How do you grip a helical surface made largely of small and greasy side chains, with charges along its edge? That was the problem posed by this site on a bacterial ArsR-type helix-turn-helix protein. No binding was measured, and every structure and effect here is a prediction.

Target sequence: MRLGPLLQAFGDPLRQHIVRRLAADGEAGCGDIDLPVTRATGSYHFRVLRQAGWTHTRRIGRERYISLRREDLETRFPGLLTALLKAADEDAA

Starting minibinder: MSEEEEEEEAKEAIEAIKEIIERLKKMLPSFSPRFRRILRKVIRNLERILRRARRRREAERAREEKEKSR

Backbone model:
């Protein structure tokens, strides 16, 4: 994972919401993350996060479960996840 | 984990946080005005984390110096 792509992926408000939800609640099924968009658009945002290195996807049959790569993010960029989440929380308030 | 390994890890983390701050500052102009506001807060938060890490390391080193002089 690289810093530039991570930040580009995090710049979108919907992806900020997805990351904040996963940080607060842990692994979630794709359908359990409430987004005000079509299913196709939701899948696109999940793919962008995965390809940038934000998330891991676990597949069980037709179901997909998404989680933050929290340990990898902290190892590669110490403090960054905490700082981003705090700033995004303040912005959403 | 030995004290030497803990000290080296703390030093590496401090350097990594410094590098992240520097890279963020260089990248700021490439982002939207709204995201720049968020990233400026990120930089401030990282600077606080960096200061705490440095103070903790300095305190740890001071404590070790006292223990060696006993």
């Amino acid at each position: 994972m690289r810093l530039g792509p991570l930040l580009q992926a995090f710049g979108d408000p919907l992806r900020q919401h997805i990351v904040r939800r996963l940080a607060a609640d842990g692994e979630a099924g794709c359908g359990d993350i409430d987004l005000p968009v079509t299913r196709a658009t939701g899948s696109y945002h999940f793919r962008v996060l995965r390809q940038a290195g934000w998330t891991h996807t676990r597949r069980i049959g037709r179901e997909r479960y998404i989680s933050l790569r929290r340990e990898d993010l902290e190892t590669r960029f110490p403090g960054l996840l905490t700082a981003l989440l705090k700033a995004a929380d303040e912005d959403a308030a | 984990m030995s004290e030497e390994e803990e000290e080296e890890e703390a030093k590496e983390a401090i350097e990594a946080i410094k590098e992240i701050i520097e890279r963020l500052k260089k990248m700021l102009p490439s982002f939207s005005p709204r995201f720049r506001r968020i990233l400026r807060k990120v930089i401030r938060n990282l600077e606080r984390i960096l200061r705490r890490a440095r103070r903790r390391r300095e305190a740890e080193r001071a404590r070790e110096e006292k223990e060696k002089s006993r």

The binder's first helix lay against the target's Leu3, Leu7, Phe77 and Pro78, while its second ran from target Phe10 across Leu84 to Gly79. This design began as the current lead.

The first variant, I38H, replaced a second-helix isoleucine resting against target Asp91. Our model suggested that it greatly hindered recognition. His38 reached target Phe10, Ala87 and Ala88 and hydrogen-bonded to Asp91, whose salt bridge switched from binder Arg34 to Lys41. Burying a polar ring among nonpolar groups may have cost more than the bond repaid.

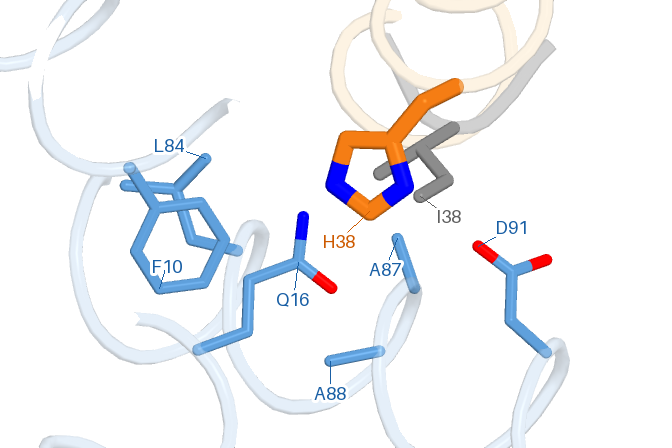
I38H near target Phe10, Ala87, Ala88 and Asp91, with the old side chain gray, the new one orange and target residues blue. In every panel, a dashed line is a polar contact in that particular model; the text counts only contacts that most of the models share.

I17F and K41F replaced a first-helix contact with target Pro78 and a second-helix lysine that grazed target Ala87 and Glu90. Compared with the current lead, predicted binding was much looser. Phe17 kept Pro78 and Phe41 met Ala87, but binder Ala16 lost Pro78 and binder Leu46 lost target Ala83. Either ring could have disturbed the fit.

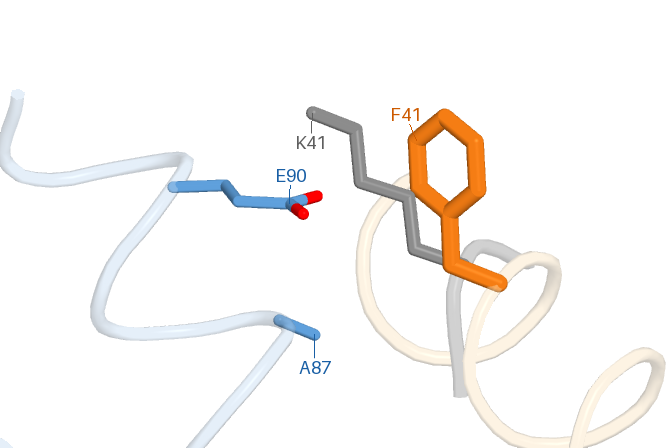
K41F beside target Ala87 and Glu90.

F31Q came with I49Q. Phe31, in the binder's loop, had covered target Leu7 and Gln8, while Ile49 on the second helix only brushed target Gly79. In the model, the pair seemed to hurt binding badly. Gln49 hydrogen-bonded to the Gly79 backbone, but Gln31 left Leu7 and hardly reached Gln8, so lost hydrophobic cover was a plausible cause.

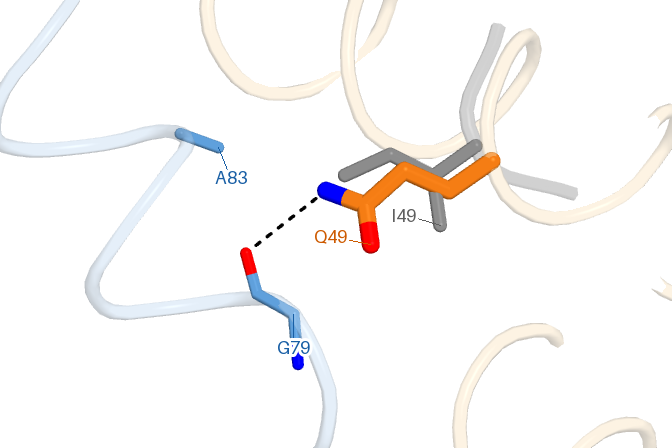
I49Q beside target Gly79 and Ala83.

R34Y and R48Y removed two second-helix arginines, the first paired with target Asp91 and the second near the like charge of target Lys86. The model suggested little effect on recognition. Tyr34 leaned on target Pro13, and Tyr48 found no lasting partner. Either both charges mattered little, or their effects cancelled.

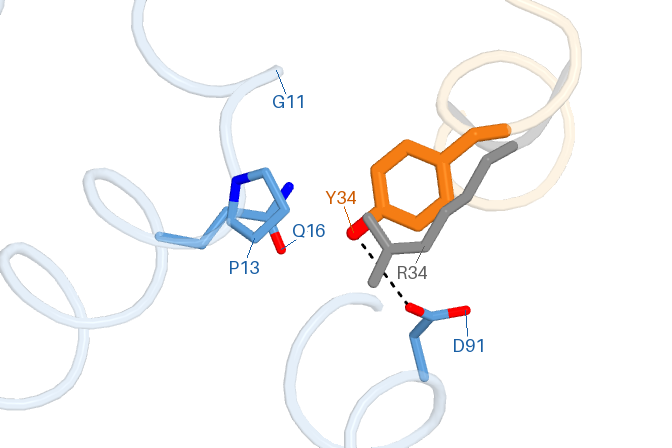
R34Y with target Gly11, Pro13, Gln16 and Asp91.

M27Y replaced a first-helix methionine lying over target Leu3 and Leu7. It produced looser predicted binding than the current lead. Tyr27 kept both contacts and added target Gly4, but binder Phe35 lost Leu7, perhaps crowded out by the rigid ring.

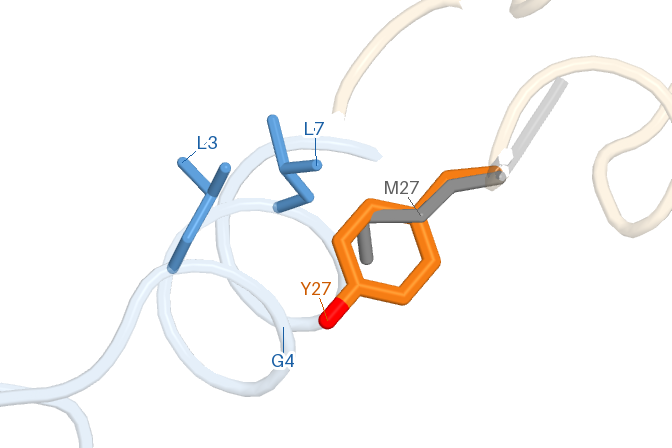
M27Y against target Leu3, Gly4 and Leu7.

I49Q was then tried alone, again replacing the isoleucine that skimmed target Gly79. It seemed to help modelled binding, and this variant became the current lead. Gln49 nestled against Gly79 and hydrogen-bonded to its backbone, which glycine's lack of a side chain leaves accessible. Binder Arg48 also no longer sat near target Lys86. The result pointed to F31Q as the harmful half of the earlier pair.

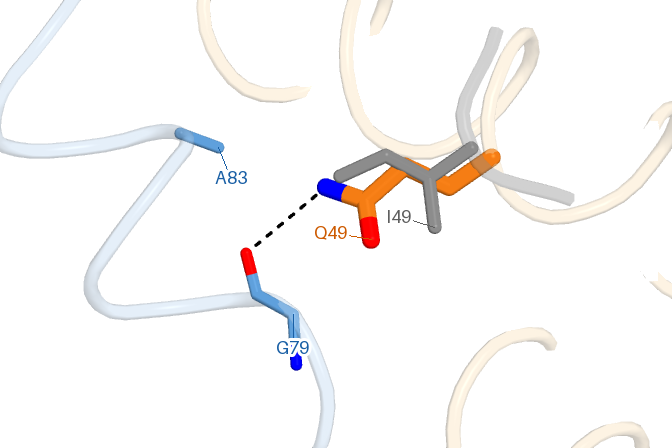
I49Q with target Gly79 and Ala83.

A13I and I20T both fell in the first helix, where Ala13 had no regular target contact and Ile20 rested against target Phe77. Our model suggested that the pair enhanced recognition, and both were carried forward in the current lead. Ile13 reached target Pro78, while Thr20 only grazed target Leu3, Phe77 and Leu80, and a salt bridge from binder Arg37 to target Asp91 disappeared. Extra cover on the proline could explain the gain, but neither replacement was tested alone.

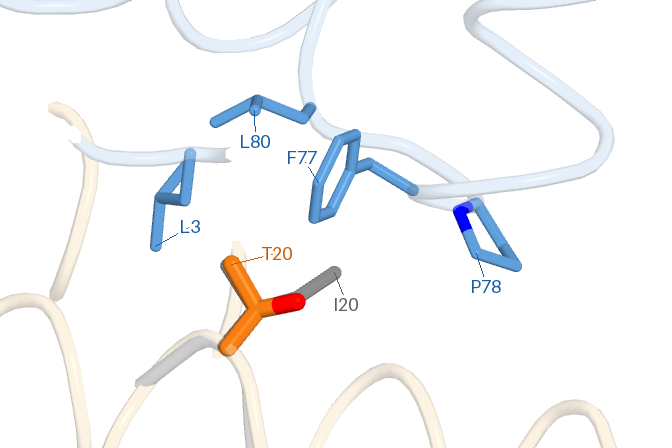
I20T among target Leu3, Phe77, Pro78 and Leu80.

M27R revisited the methionine over target Leu3 and Leu7. Predicted binding was about equivalent to the current lead's. Arg27 touched target Gly4 instead, while binder Arg37 regained target Asp91 and binder Lys41 exchanged a salt bridge with target Glu90 for contact with Ala87. A flexible chain may fit here more easily than tyrosine's ring.

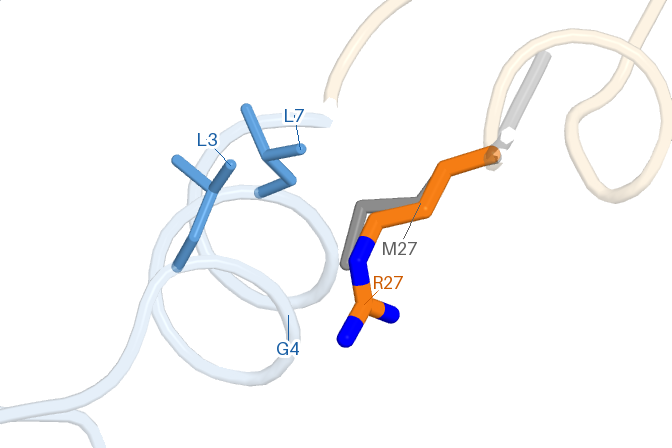
M27R near target Leu3, Gly4 and Leu7.

L24Y and R34M replaced a first-helix contact with target Leu7 and the arginine paired with target Asp91. In the prediction they seemed to hurt binding severely. The binder could not be placed reliably, so there were no new contacts to interpret. A tyrosine too large for the leucine's space was a reasonable guess, though the replacements were not separated.

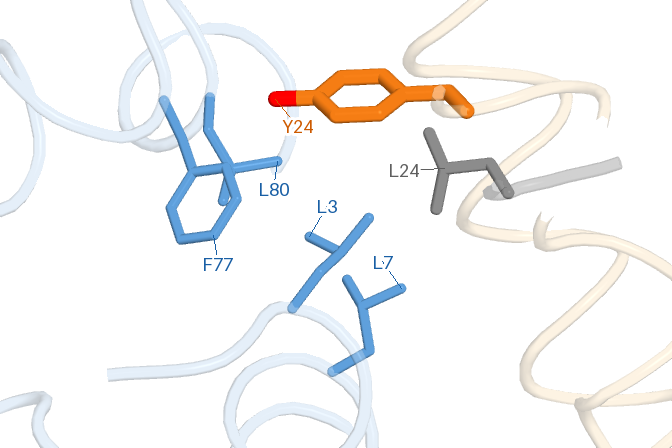
L24Y with target Leu3, Leu7, Phe77 and Leu80.

R34N removed the same arginine, and its bridge to target Asp91, on its own. The model suggested that recognition was essentially unaffected. Asn34 made no consistent target contact, but binder Arg37 paired with Asp91, so neighboring basic residues could apparently substitute for one another.

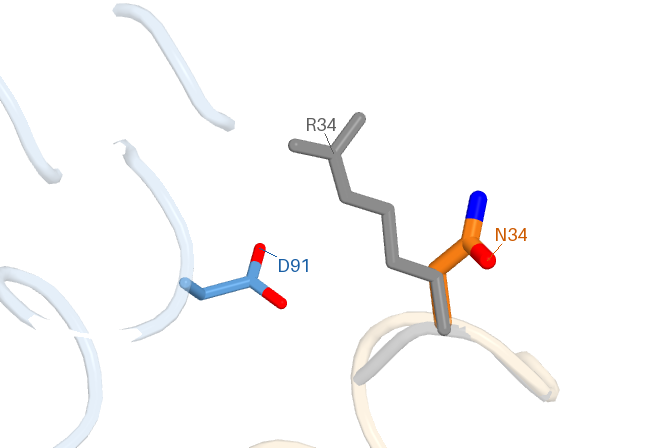
R34N near target Asp91.

K41R and N45D changed the second helix, where Lys41 had paired with target Glu90 and Asn45 had touched target Ala83. Computed binding was comparable to the current lead's. Arg41 met target Ala87 and bridged to Asp91, while Asp45 kept Ala83 and bridged to target Lys86. Such ion pairs compete with water, which probably limited their value.

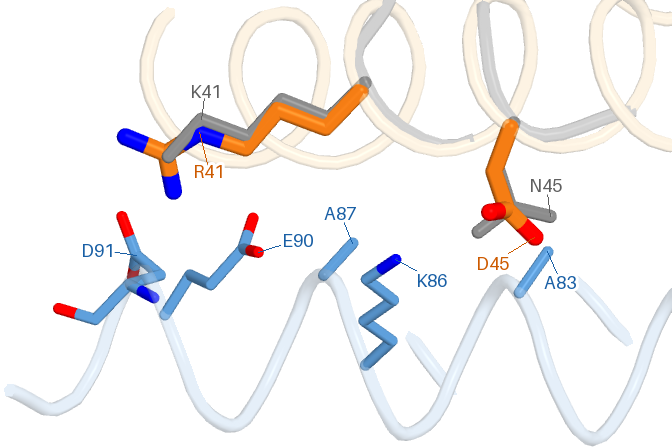
K41R and N45D with target Ala83, Lys86, Ala87, Glu90 and Asp91.

L39F enlarged a second-helix leucine that just reached target Leu7 and Leu84. It seemed to hurt predicted binding considerably. Phe39 pressed against both leucines, but binder Phe35 lost target Leu7 and Phe10, and binder Phe31 lost target Gln8. The new ring probably displaced aromatic neighbors that were worth more than it was.

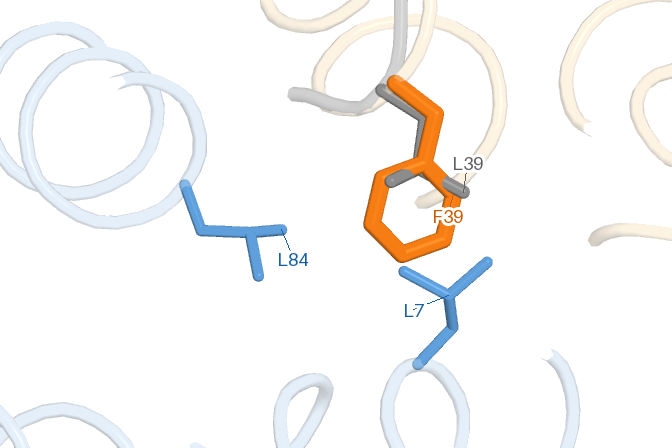
L39F beside target Leu7 and Leu84.

A16L, at a first-helix contact with target Pro78, was combined with N45D, at the contact with target Ala83. Our model suggested no real change in recognition. Leu16 still touched Pro78, and Asp45 kept Ala83 and again paired with target Lys86. The larger side chain found no new partner, and the salt bridge again brought no evident benefit.

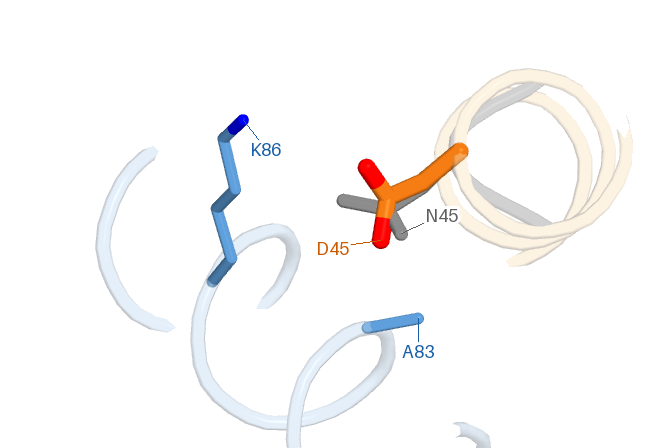
N45D beside target Ala83 and Lys86.

V42W replaced a second-helix valine seated against target Ala83 and Leu84. Compared with the current lead, it produced far looser predicted binding. No trustworthy arrangement of the complex emerged, most likely because an indole could not fit where the helices approached so closely.

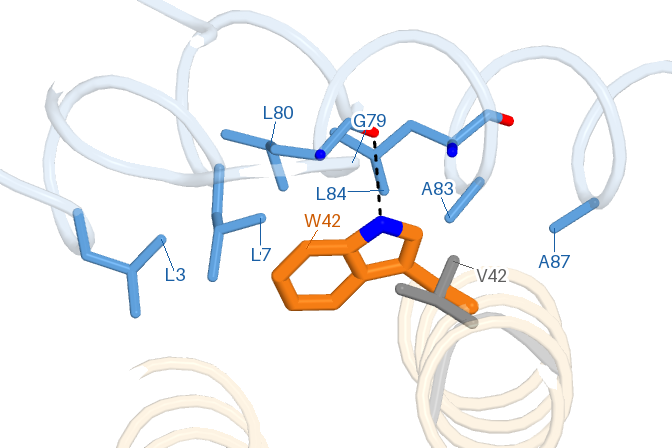
V42W with target Leu7, Leu80, Ala83, Leu84 and Ala87.

R36Q and I38F changed a second-helix arginine with no stable target contact and the isoleucine against target Asp91. Together they seemed not to matter for modelled binding. Gln36 stayed unengaged, while Phe38 met target Phe10, Leu84, Ala87 and Ala88. Binder Lys41 took over Asp91 from Arg34, and binder Phe31 lost target Gln8. A ring could evidently fit here, suggesting that histidine's trouble had been polarity.

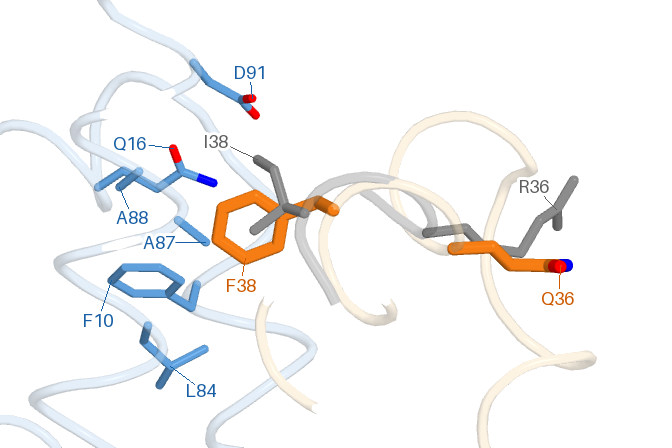
I38F and R36Q, shown with target Phe10, Leu84, Ala87, Ala88 and Asp91.

M27I and L39F replaced the methionine over target Leu3 and Leu7 and the leucine just reaching target Leu7 and Leu84. The model suggested that they strongly hindered recognition. Ile27 kept only Leu3, Phe39 met Leu7 and Leu84, and binder Phe35 again lost target Leu7 and Phe10. L39F alone had done similar damage, leaving the part played by M27I unclear.

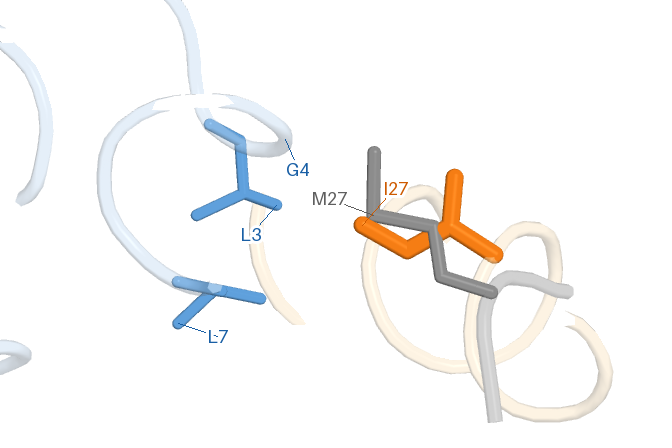
M27I near target Leu3, Gly4 and Leu7.

The best design overall carried A13I, I20T and I49Q. Its interface was modelled with confidence, and it was predicted to bind far better than the starting design.

Final sequence: MSEEEEEEEAKEIIEAIKETIERLKKMLPSFSPRFRRILRKVIRNLERQLRRARRRREAERAREEKEKSR

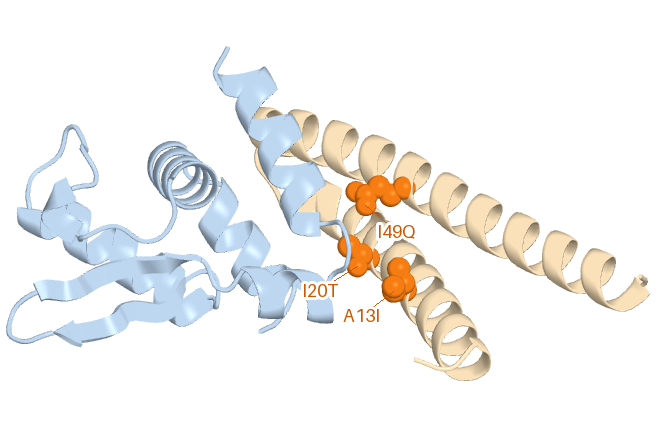
The whole final complex, with the target pale blue, the binder pale orange and side chains that differ from the start as orange spheres.

For this target, the predictions favor a closely fitted hydrophobic core. Binder Phe31 and Phe35 supply aromatic cover around target Leu7, supported by Leu24 and a flexible side chain at 27. Binder position 42 suits something compact like valine against target Ala83 and Leu84, with Leu46 alongside, and position 38 suits a nonpolar residue. Around target Pro78, the favored arrangement has Ile13, Ala16 and Ile17, with Thr20 nearby, while Gln49 offers a hydrogen bond to the backbone of target Gly79.

The predictions argue against bulky rings at binder positions 27, 39 and 42, and less certainly at 24, and against histidine at 38 or glutamine at 31. Rearranging salt bridges to target Lys86, Glu90 and Asp91 offered little, and added contacts did not pay when they displaced Phe35.